Side-chain changes in a nanobody against an insect FKBP domain

The starting design was a 118-residue nanobody (VHH), modelled with its CDR3 loop lying against the FKBP-type prolyl isomerase domain of the 46 kDa FK506-binding nuclear protein from Spodoptera frugiperda.

Target sequence: GKVVMVYYEGRLKQNNKMFDNCVKGPGFKFRLGSKEVISGWDVGIAGMKVGGKRKIVCPPAMAYGAKGSPPVIPPNSTLVFEVDLKNVK

Starting nanobody: EVKLVESGGGLVQPGGSLRLSCAASGFTIDGYIMGWYRQTPGKQRDLVADIYNPRQISYGDSVKGRFTISRDNTKNTVYLQMNSLKPEDTAVYYCAARRIVDLRFPYWGQGTQVTVSS

The predicted pose of the binder on its target:
């Protein structure tokens, strides 16, 4: 339930193509465990400490499933994130 | 404050064209998926087009080949060129900004009316 701030890079597992990053500035903030982000993030970021870095692999069921998220995420995509936890409030 | 302001809507005859603009302020559109949605009364907003970059664009089936989405990050603006307009394209058109991991409601503009009528 805490608000976290992260830097991250996201890549498609199948071709290792980066589809997003947030690696400078104020970062990306959300309330952890509150379904504000894809479920692979709520699960994968839980228990991280500030200053920690984690590789999170999100199968389709924990990301965008069979539908994907056009135009960026194809159907049935496994997503790989490098997440750097910058702040917890 | 994050703000999206649509312009360029209006009344046009079938077969005509309009160009919509969406100016963003309070953030830079870099890194956002920018999109156009449309809504008729009593219905949900339907995707018209999304753009992440010039090579990653999607269109709703009913507008493919007629509409073109583009973005100019230096002007912090997104465009929708609408050609061969039909009465079925009549709707309020909304600009939206979102990030891929973020499931919260996208940032929305206030909308601009497009009416296609003879």
């Amino acid at each position: 339930g805490k608000v976290v701030m992260v830097y991250y890079e996201g890549r498609l597992k199948q071709n290792n193509k980066m589809f997003d990053n947030c690696v400078k500035g104020p970062g990306f903030k959300f309330r952890l465990g509150s379904k504000e982000v894809i479920s692979g993030w709520d699960v994968g970021i839980a228990g991280m400490k500030v200053g920690g870095k984690r590789k999170i692999v999100c199968p389709p069921a924990m990301a965008y499933g069979a539908k994907g998220s056009p135009p960026v995420i194809p159907p049935n995509s496994t997503l790989v994130f490098e997440v750097d936890l910058k702040n917890v409030k | 404050e994050v703000k999206l302001v649509e312009s360029g809507g209006g009344l046009v005859q079938p077969g005509g064209s309009l160009r919509l603009s969406c100016a963003a302020s309070g953030f830079t559109i870099d890194g956002y998926i920018m999109g156009w949605y449309r809504q008729t009364p009593g219905k949900q907003r339907d995707l018209v087009a999304d753009i992440y970059n010039p090579r990653q664009i999607s269109y709703g089936d009913s507008v493919k080949g007629r509409f073109t989405i583009s973005r100019d990050n230096t002007k912090n603006t997104v465009y929708l060129q609408m050609n061969s307009l039909k009465p079925e394209d009549t709707a309020v058109y909304y600009c939206a900004a979102r990030r891929i991991v973020d499931l919260r409601f996208p940032y929305w503009g206030q909308g601009t009316q497009v009416t296609v009528s003879s």

Residues are numbered sequentially along each chain, without an antibody numbering scheme. Within CDR3, Val101 sat against the target's aromatic Phe28, Trp41 and Phe81, while Ile100 lay against target Phe19, Val72 and Ile73. Asp102 touched target Phe28, and Leu103 ran along the target loop from Glu36 to Ile38. On either side, Arg99 and Arg104 formed salt bridges with target Asp20 and Glu36, respectively. The target loop from Ser69 to Ile73 also met the nanobody's Ile33 in CDR1, Asp50, Tyr52 and Gln56 in CDR2, and Arg98 in CDR3.

All structures and binding effects were computed, and none was measured. Each variant was compared with its parent, the best design up to that point.

1. Val101Trp replaced the CDR3 valine that packed against target Phe28, Trp41 and Phe81 and shared a backbone hydrogen bond with target Ile38. The variant ranked far lower than the starting design, which remained the parent. No reliable binding pose emerged, so there were no new contacts to read. Most likely the indole was too large for the space among the aromatic rings.

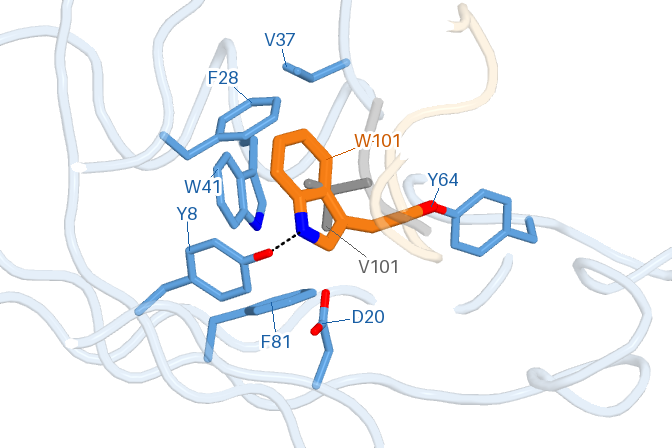
Val101Trp, with the old side chain in gray, the new one in orange and target residues, including Phe28, Trp41 and Phe81, in blue. Throughout, dashed lines are the polar contacts of just the one model drawn; the text follows the consensus of the predictions, so the two can differ.

2. Asp102Gln put a longer, neutral amide in place of the CDR3 carboxylate that rested on target Phe28. The modelled interface improved greatly, and this variant became the parent. Gln102 kept the Phe28 contact and added a hydrogen bond from its backbone to target Tyr64. Target Asp20 gained a hydrogen bond from nanobody Tyr52 and packing from Ile100. Meanwhile, nanobody Arg98 let go of target Pro70, and Arg104 of target Lys29 and Phe30. Removing a negative charge beside an aromatic ring probably helped, though the surrounding shifts may also have contributed.

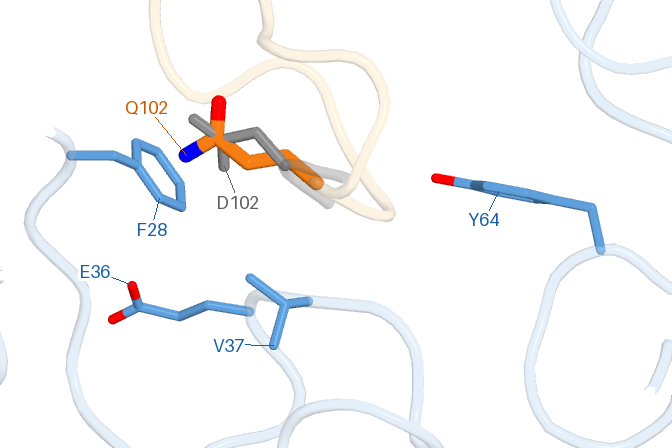
Asp102Gln, shown with target Phe28, Glu36, Val37 and Tyr64.

3. Ile33Trp changed the CDR1 residue that leaned on target Val72. It came out far behind in the prediction and was not kept. The nanobody could no longer be placed on the target with confidence, plausibly because a rigid double ring needed more room than this loop allowed.

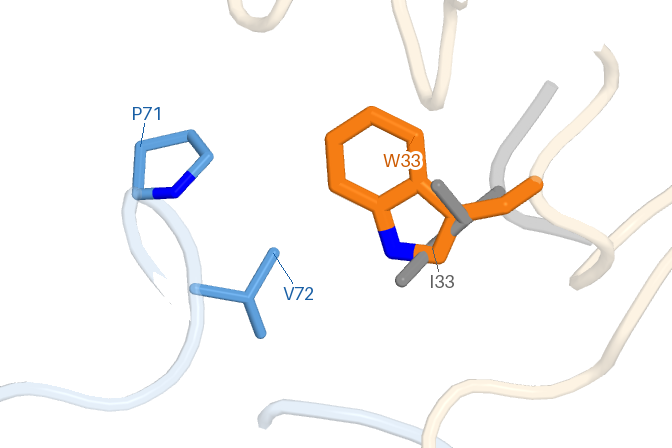
Ile33Trp beside target Pro71 and Val72.

4. Ile33Leu exchanged the same isoleucine, still against target Val72, for its isomer. This variant ranked higher and became the parent. Leu33 packed against target Pro71 instead, and nanobody Ile100 lost its contact with target Asp20. With size and hydrophobicity essentially unchanged, the gain probably came from shape, since leucine branches one carbon farther from the backbone.

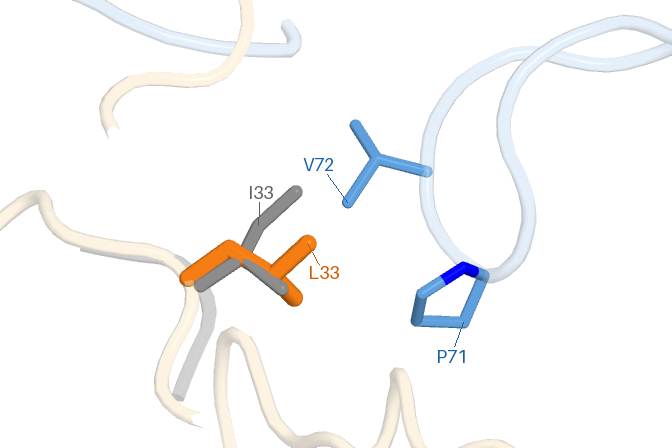
Ile33Leu beside target Pro71 and Val72.

5. Arg99Lys altered a CDR3 arginine that, in this parent, formed a salt bridge with target Asp20, hydrogen-bonded to target Tyr8 and the Asn21 backbone, and lay against Phe28. The modelled interface deteriorated, and arginine stayed. Lysine preserved those contacts except for the bond to Tyr8. Positive charge alone seemed insufficient, perhaps because the broad guanidinium group can reach more partners at once than a single amino group.

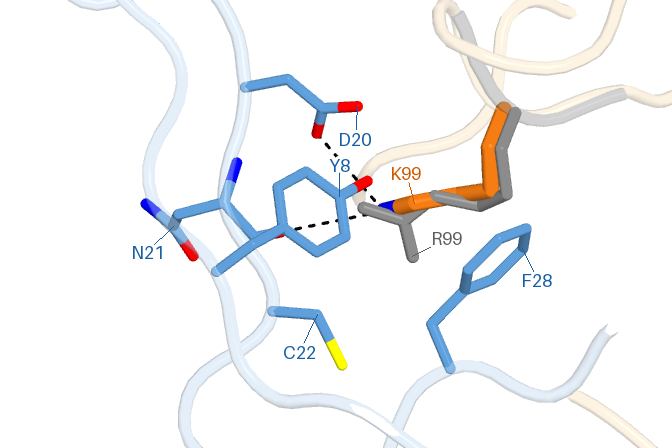
Arg99Lys among target Tyr8, Asp20, Asn21 and Phe28.

6. Val101Ile added one carbon to the valine seated against target Phe28, Trp41 and Phe81. The variant ranked lower and was set aside. Isoleucine retained the aromatic contacts and the backbone bond to target Ile38, and also reached target Val37. The contacts alone did not explain the loss, though a pocket already filled by valine would fit both this result and the one for tryptophan.

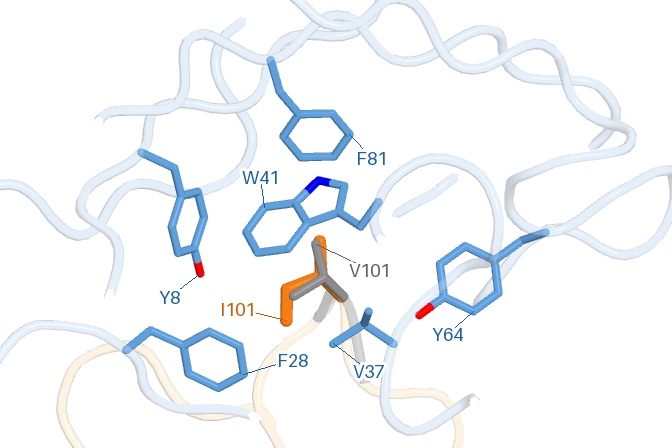
Val101Ile with target Phe28, Val37, Trp41 and Phe81.

7. Leu103Asp introduced a charge where the CDR3 leucine packed against target Val37, Ile38 and Tyr64 and made a main-chain hydrogen bond with target Glu36. The ranking was essentially unchanged, and the parent was retained. Asp103 gave up the contacts with Glu36, Val37 and Ile38, but stayed against Tyr64 and bonded to it through its own backbone. The new bond may have offset the losses, or the leucine's contacts may have contributed little.

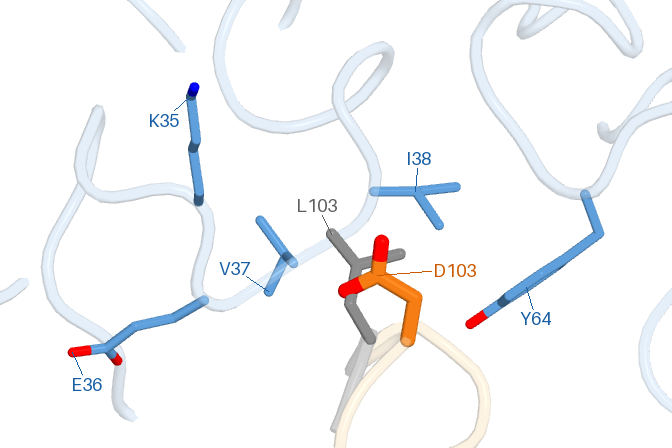
Leu103Asp with target Glu36, Val37, Ile38 and Tyr64.

8. Ile57Val shortened a CDR2 side chain that only grazed target Pro71. It came out about level with the parent and was not carried forward. Valine made the same marginal contact, suggesting that the missing carbon had done little at the interface.

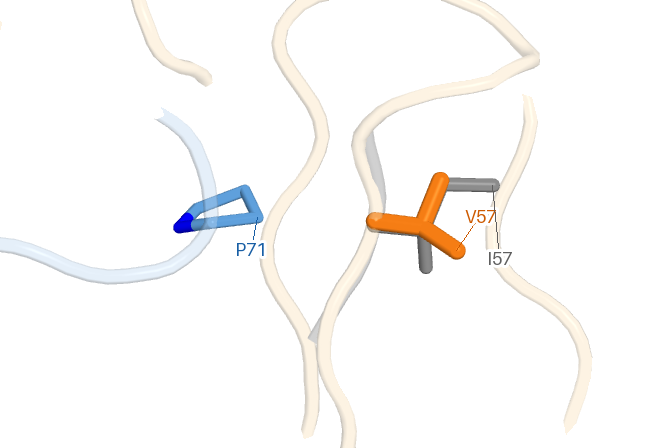
Ile57Val near target Pro71.

9. Leu103Pro replaced the leucine that lay against target Val37, Ile38 and Tyr64 and bonded to the Glu36 backbone. The variant came out ahead in the prediction and became the parent. Proline, which has no amide hydrogen, lost the Glu36 bond but kept the packing. Elsewhere, nanobody Ile100 regained its contact with target Asp20, and Arg104 gained a hydrogen bond to the backbone of target Lys35. The ring may have held CDR3 in a favorable shape. As with aspartate, the Glu36 bond appeared dispensable.

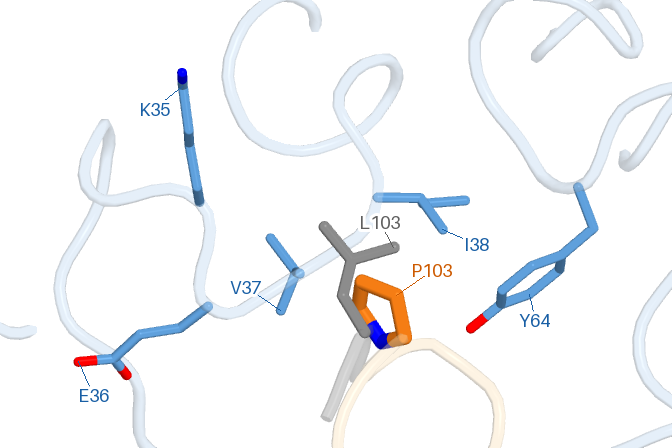
Leu103Pro with target Tyr64 and the loop from Lys35 to Ile38.

10. Arg99Asn substituted a short, neutral amide for the arginine that engaged target Tyr8, Asp20, Asn21 and Phe28. It ranked far lower, leaving the parent in place. The prediction gave no dependable arrangement of the complex. Asparagine presumably lacked both the charge to pair with Asp20 and the reach to cover Phe28.

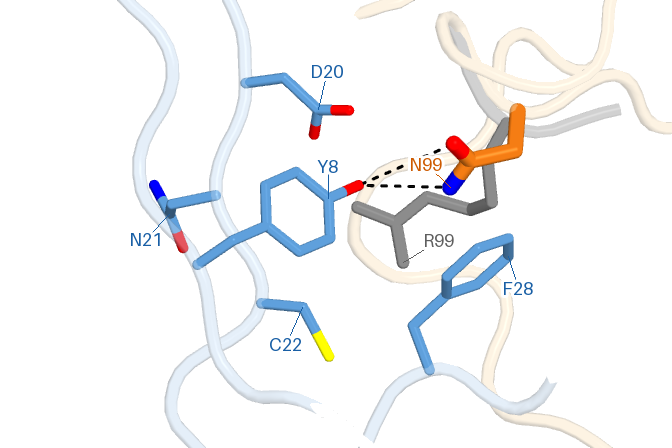
Arg99Asn with target Tyr8, Asp20, Asn21 and Phe28.

11. Arg99Leu put a hydrophobic side chain where arginine made polar contacts with target Tyr8, Asp20 and Asn21 and rested on Phe28. This variant came out behind in the prediction and was dropped. Leucine kept only the Phe28 contact. Nearby, nanobody Tyr52 picked up packing against target Phe19, while Ile100 lost touch with target Asp20. Nonpolar bulk apparently replaced only part of what arginine supplied.

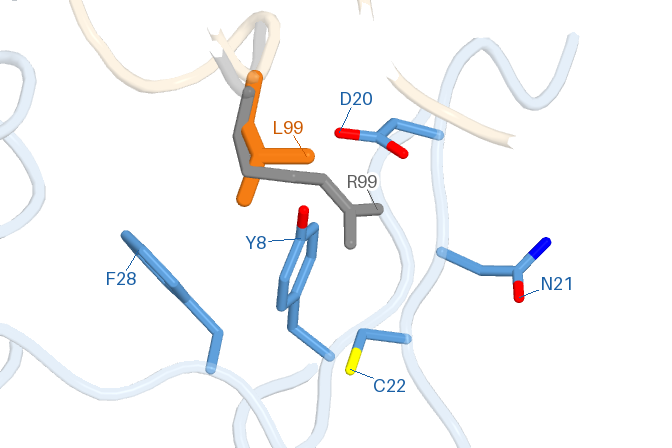
Arg99Leu with target Tyr8, Asp20, Asn21 and Phe28.

12. Ile57Met placed a longer, flexible side chain at the CDR2 position that skimmed target Pro71. The prediction showed no real change, so isoleucine remained. Methionine also did no more than brush Pro71. Together with the valine result, this suggested a position too peripheral for modest hydrophobic changes to matter.

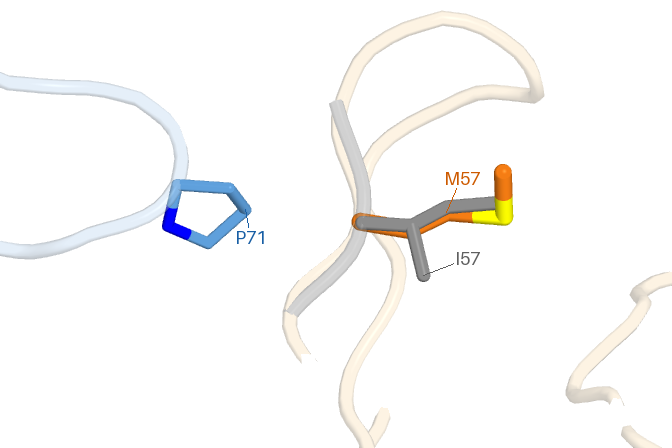
Ile57Met near target Pro71.

13. Leu33Tyr brought a phenol ring to the CDR1 site where leucine packed against target Pro71. The modelled interface deteriorated sharply, and leucine was kept. Tyrosine touched both Pro71 and Val72 of the target and hydrogen-bonded to the Pro70 backbone, so the contacts did not account for the drop. As with tryptophan, accommodating a large ring may have strained the fit against this loop.

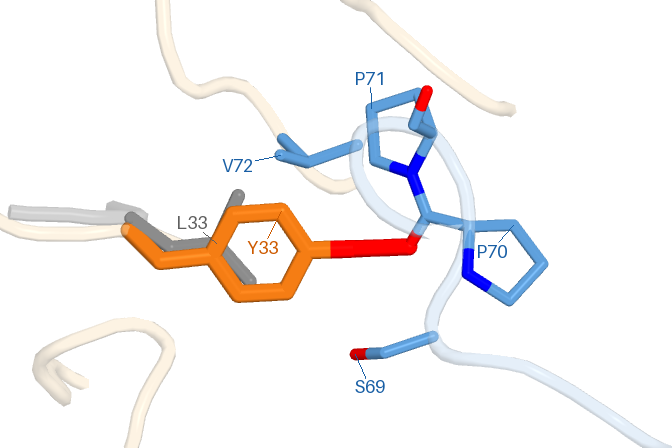
Leu33Tyr beside target Ser69, Pro70, Pro71 and Val72.

14. Arg99Phe swapped the arginine spanning target Tyr8, Asp20, Asn21 and Phe28 for an aromatic residue. The variant ranked lower and was not retained. Like leucine, phenylalanine packed against Phe28 but made none of the polar contacts. A ring-to-ring contact apparently could not make up for the salt bridge and hydrogen bonds.

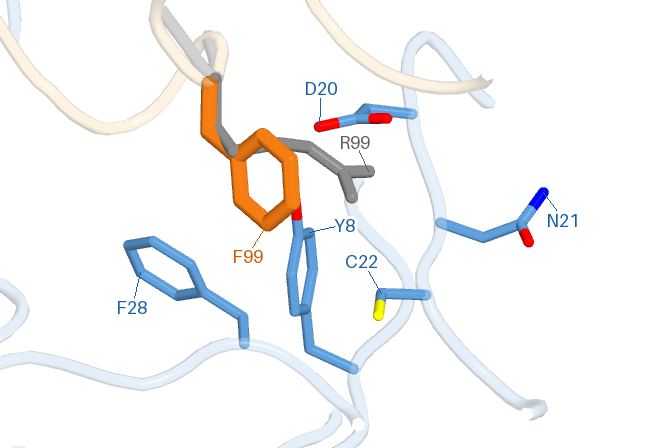
Arg99Phe with target Tyr8, Asp20, Asn21 and Phe28.

15. Leu33Thr replaced the leucine on target Pro71 with a smaller, more polar residue. It fell far behind in the prediction, and the parent stood. Threonine lost the Pro71 contact and scarcely reached target Val72. Set beside the aromatic variants, this suggested that the site needed enough hydrocarbon to meet the loop without crowding it.

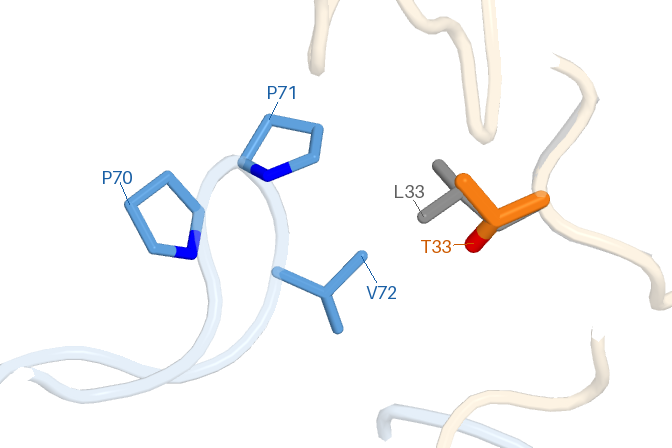
Leu33Thr beside target Pro70, Pro71 and Val72.

16. Ile100Lys put a positive charge at the CDR3 position that packed against target Phe19, Asp20, Val72 and Ile73, with its backbone bonded to target Tyr64. The variant ranked far lower and was discarded. No trustworthy pose was obtained. Despite the nearby Asp20, the surroundings were mostly nonpolar, and burying an ammonium group there was probably costly.

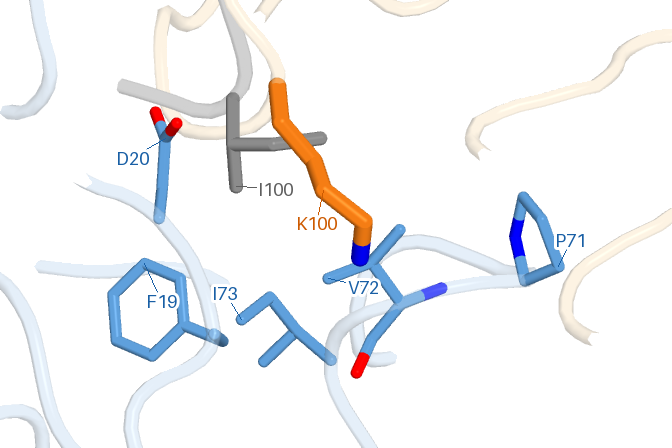
Ile100Lys laid onto the parent's pose, with target Phe19, Asp20, Pro71, Val72 and Ile73.

17. Ile100Val trimmed one carbon from the isoleucine lying against target Phe19, Asp20, Val72 and Ile73. It ranked about even with the parent, which was kept. Valine lost the Asp20 contact but preserved the hydrophobic packing and the backbone bond to target Tyr64. Those retained interactions were probably the ones that mattered.

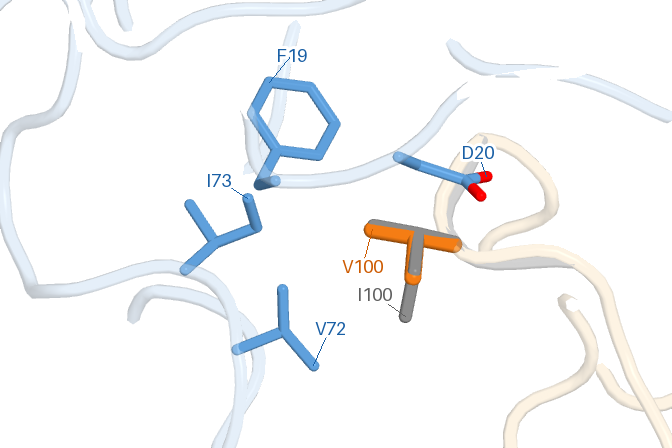
Ile100Val with target Phe19, Asp20, Val72 and Ile73.

18. Ile100Phe introduced a ring at the same site, between target Phe19 and Asp20 and the loop carrying Val72 and Ile73. The modelled interface deteriorated greatly, and isoleucine stayed. Phenylalanine kept the hydrophobic partners and the bond to target Tyr64, while trading target Asp20 for Ser69. That exchange hardly explained the drop, since valine had lost Asp20 without penalty. More likely, the broad, flat ring fitted poorly in a space suited to a compact, branched side chain.

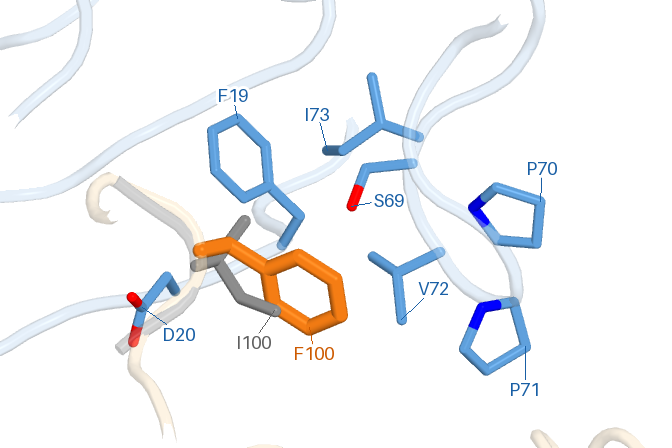
Ile100Phe with target Phe19, Asp20, Ser69, Val72 and Ile73.

The best design of the series was variant 9, which carried Ile33Leu + Asp102Gln + Leu103Pro. It ranked far higher than the starting nanobody, and its interface was predicted with confidence.

Final nanobody: EVKLVESGGGLVQPGGSLRLSCAASGFTIDGYLMGWYRQTPGKQRDLVADIYNPRQISYGDSVKGRFTISRDNTKNTVYLQMNSLKPEDTAVYYCAARRIVQPRFPYWGQGTQVTVSS

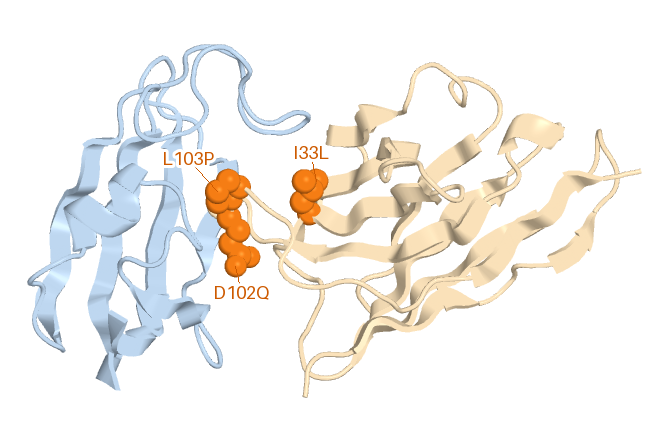
The whole final complex, with the target in pale blue, the nanobody in pale orange and the side chains from Ile33Leu + Asp102Gln + Leu103Pro as orange spheres.

Against this target, the predictions favored an interface carried by nanobody residues 99 to 103 and supported by position 33. At its center they preferred compact, branched hydrophobic residues: valine at 101 against target Phe28, Trp41 and Phe81, and isoleucine or valine at 100 against target Phe19, Val72 and Ile73. Arginine at 99 ranked above every replacement tried, probably because it combined the salt bridge to target Asp20 with hydrogen bonding and packing. Neutral glutamine was strongly favored over aspartate at 102, proline did best at 103, and leucine at 33 best suited the target loop around Pro71. Position 57 was indifferent to the conservative changes tested.

The predictions argued against aromatic rings at 33 and 100, anything larger than valine at 101, a small polar residue at 33, a positive charge at 100 and giving up the arginine at 99. Several variants added contacts and still ranked lower, so the size and shape of a side chain appeared to be a better guide than how many target residues it touched.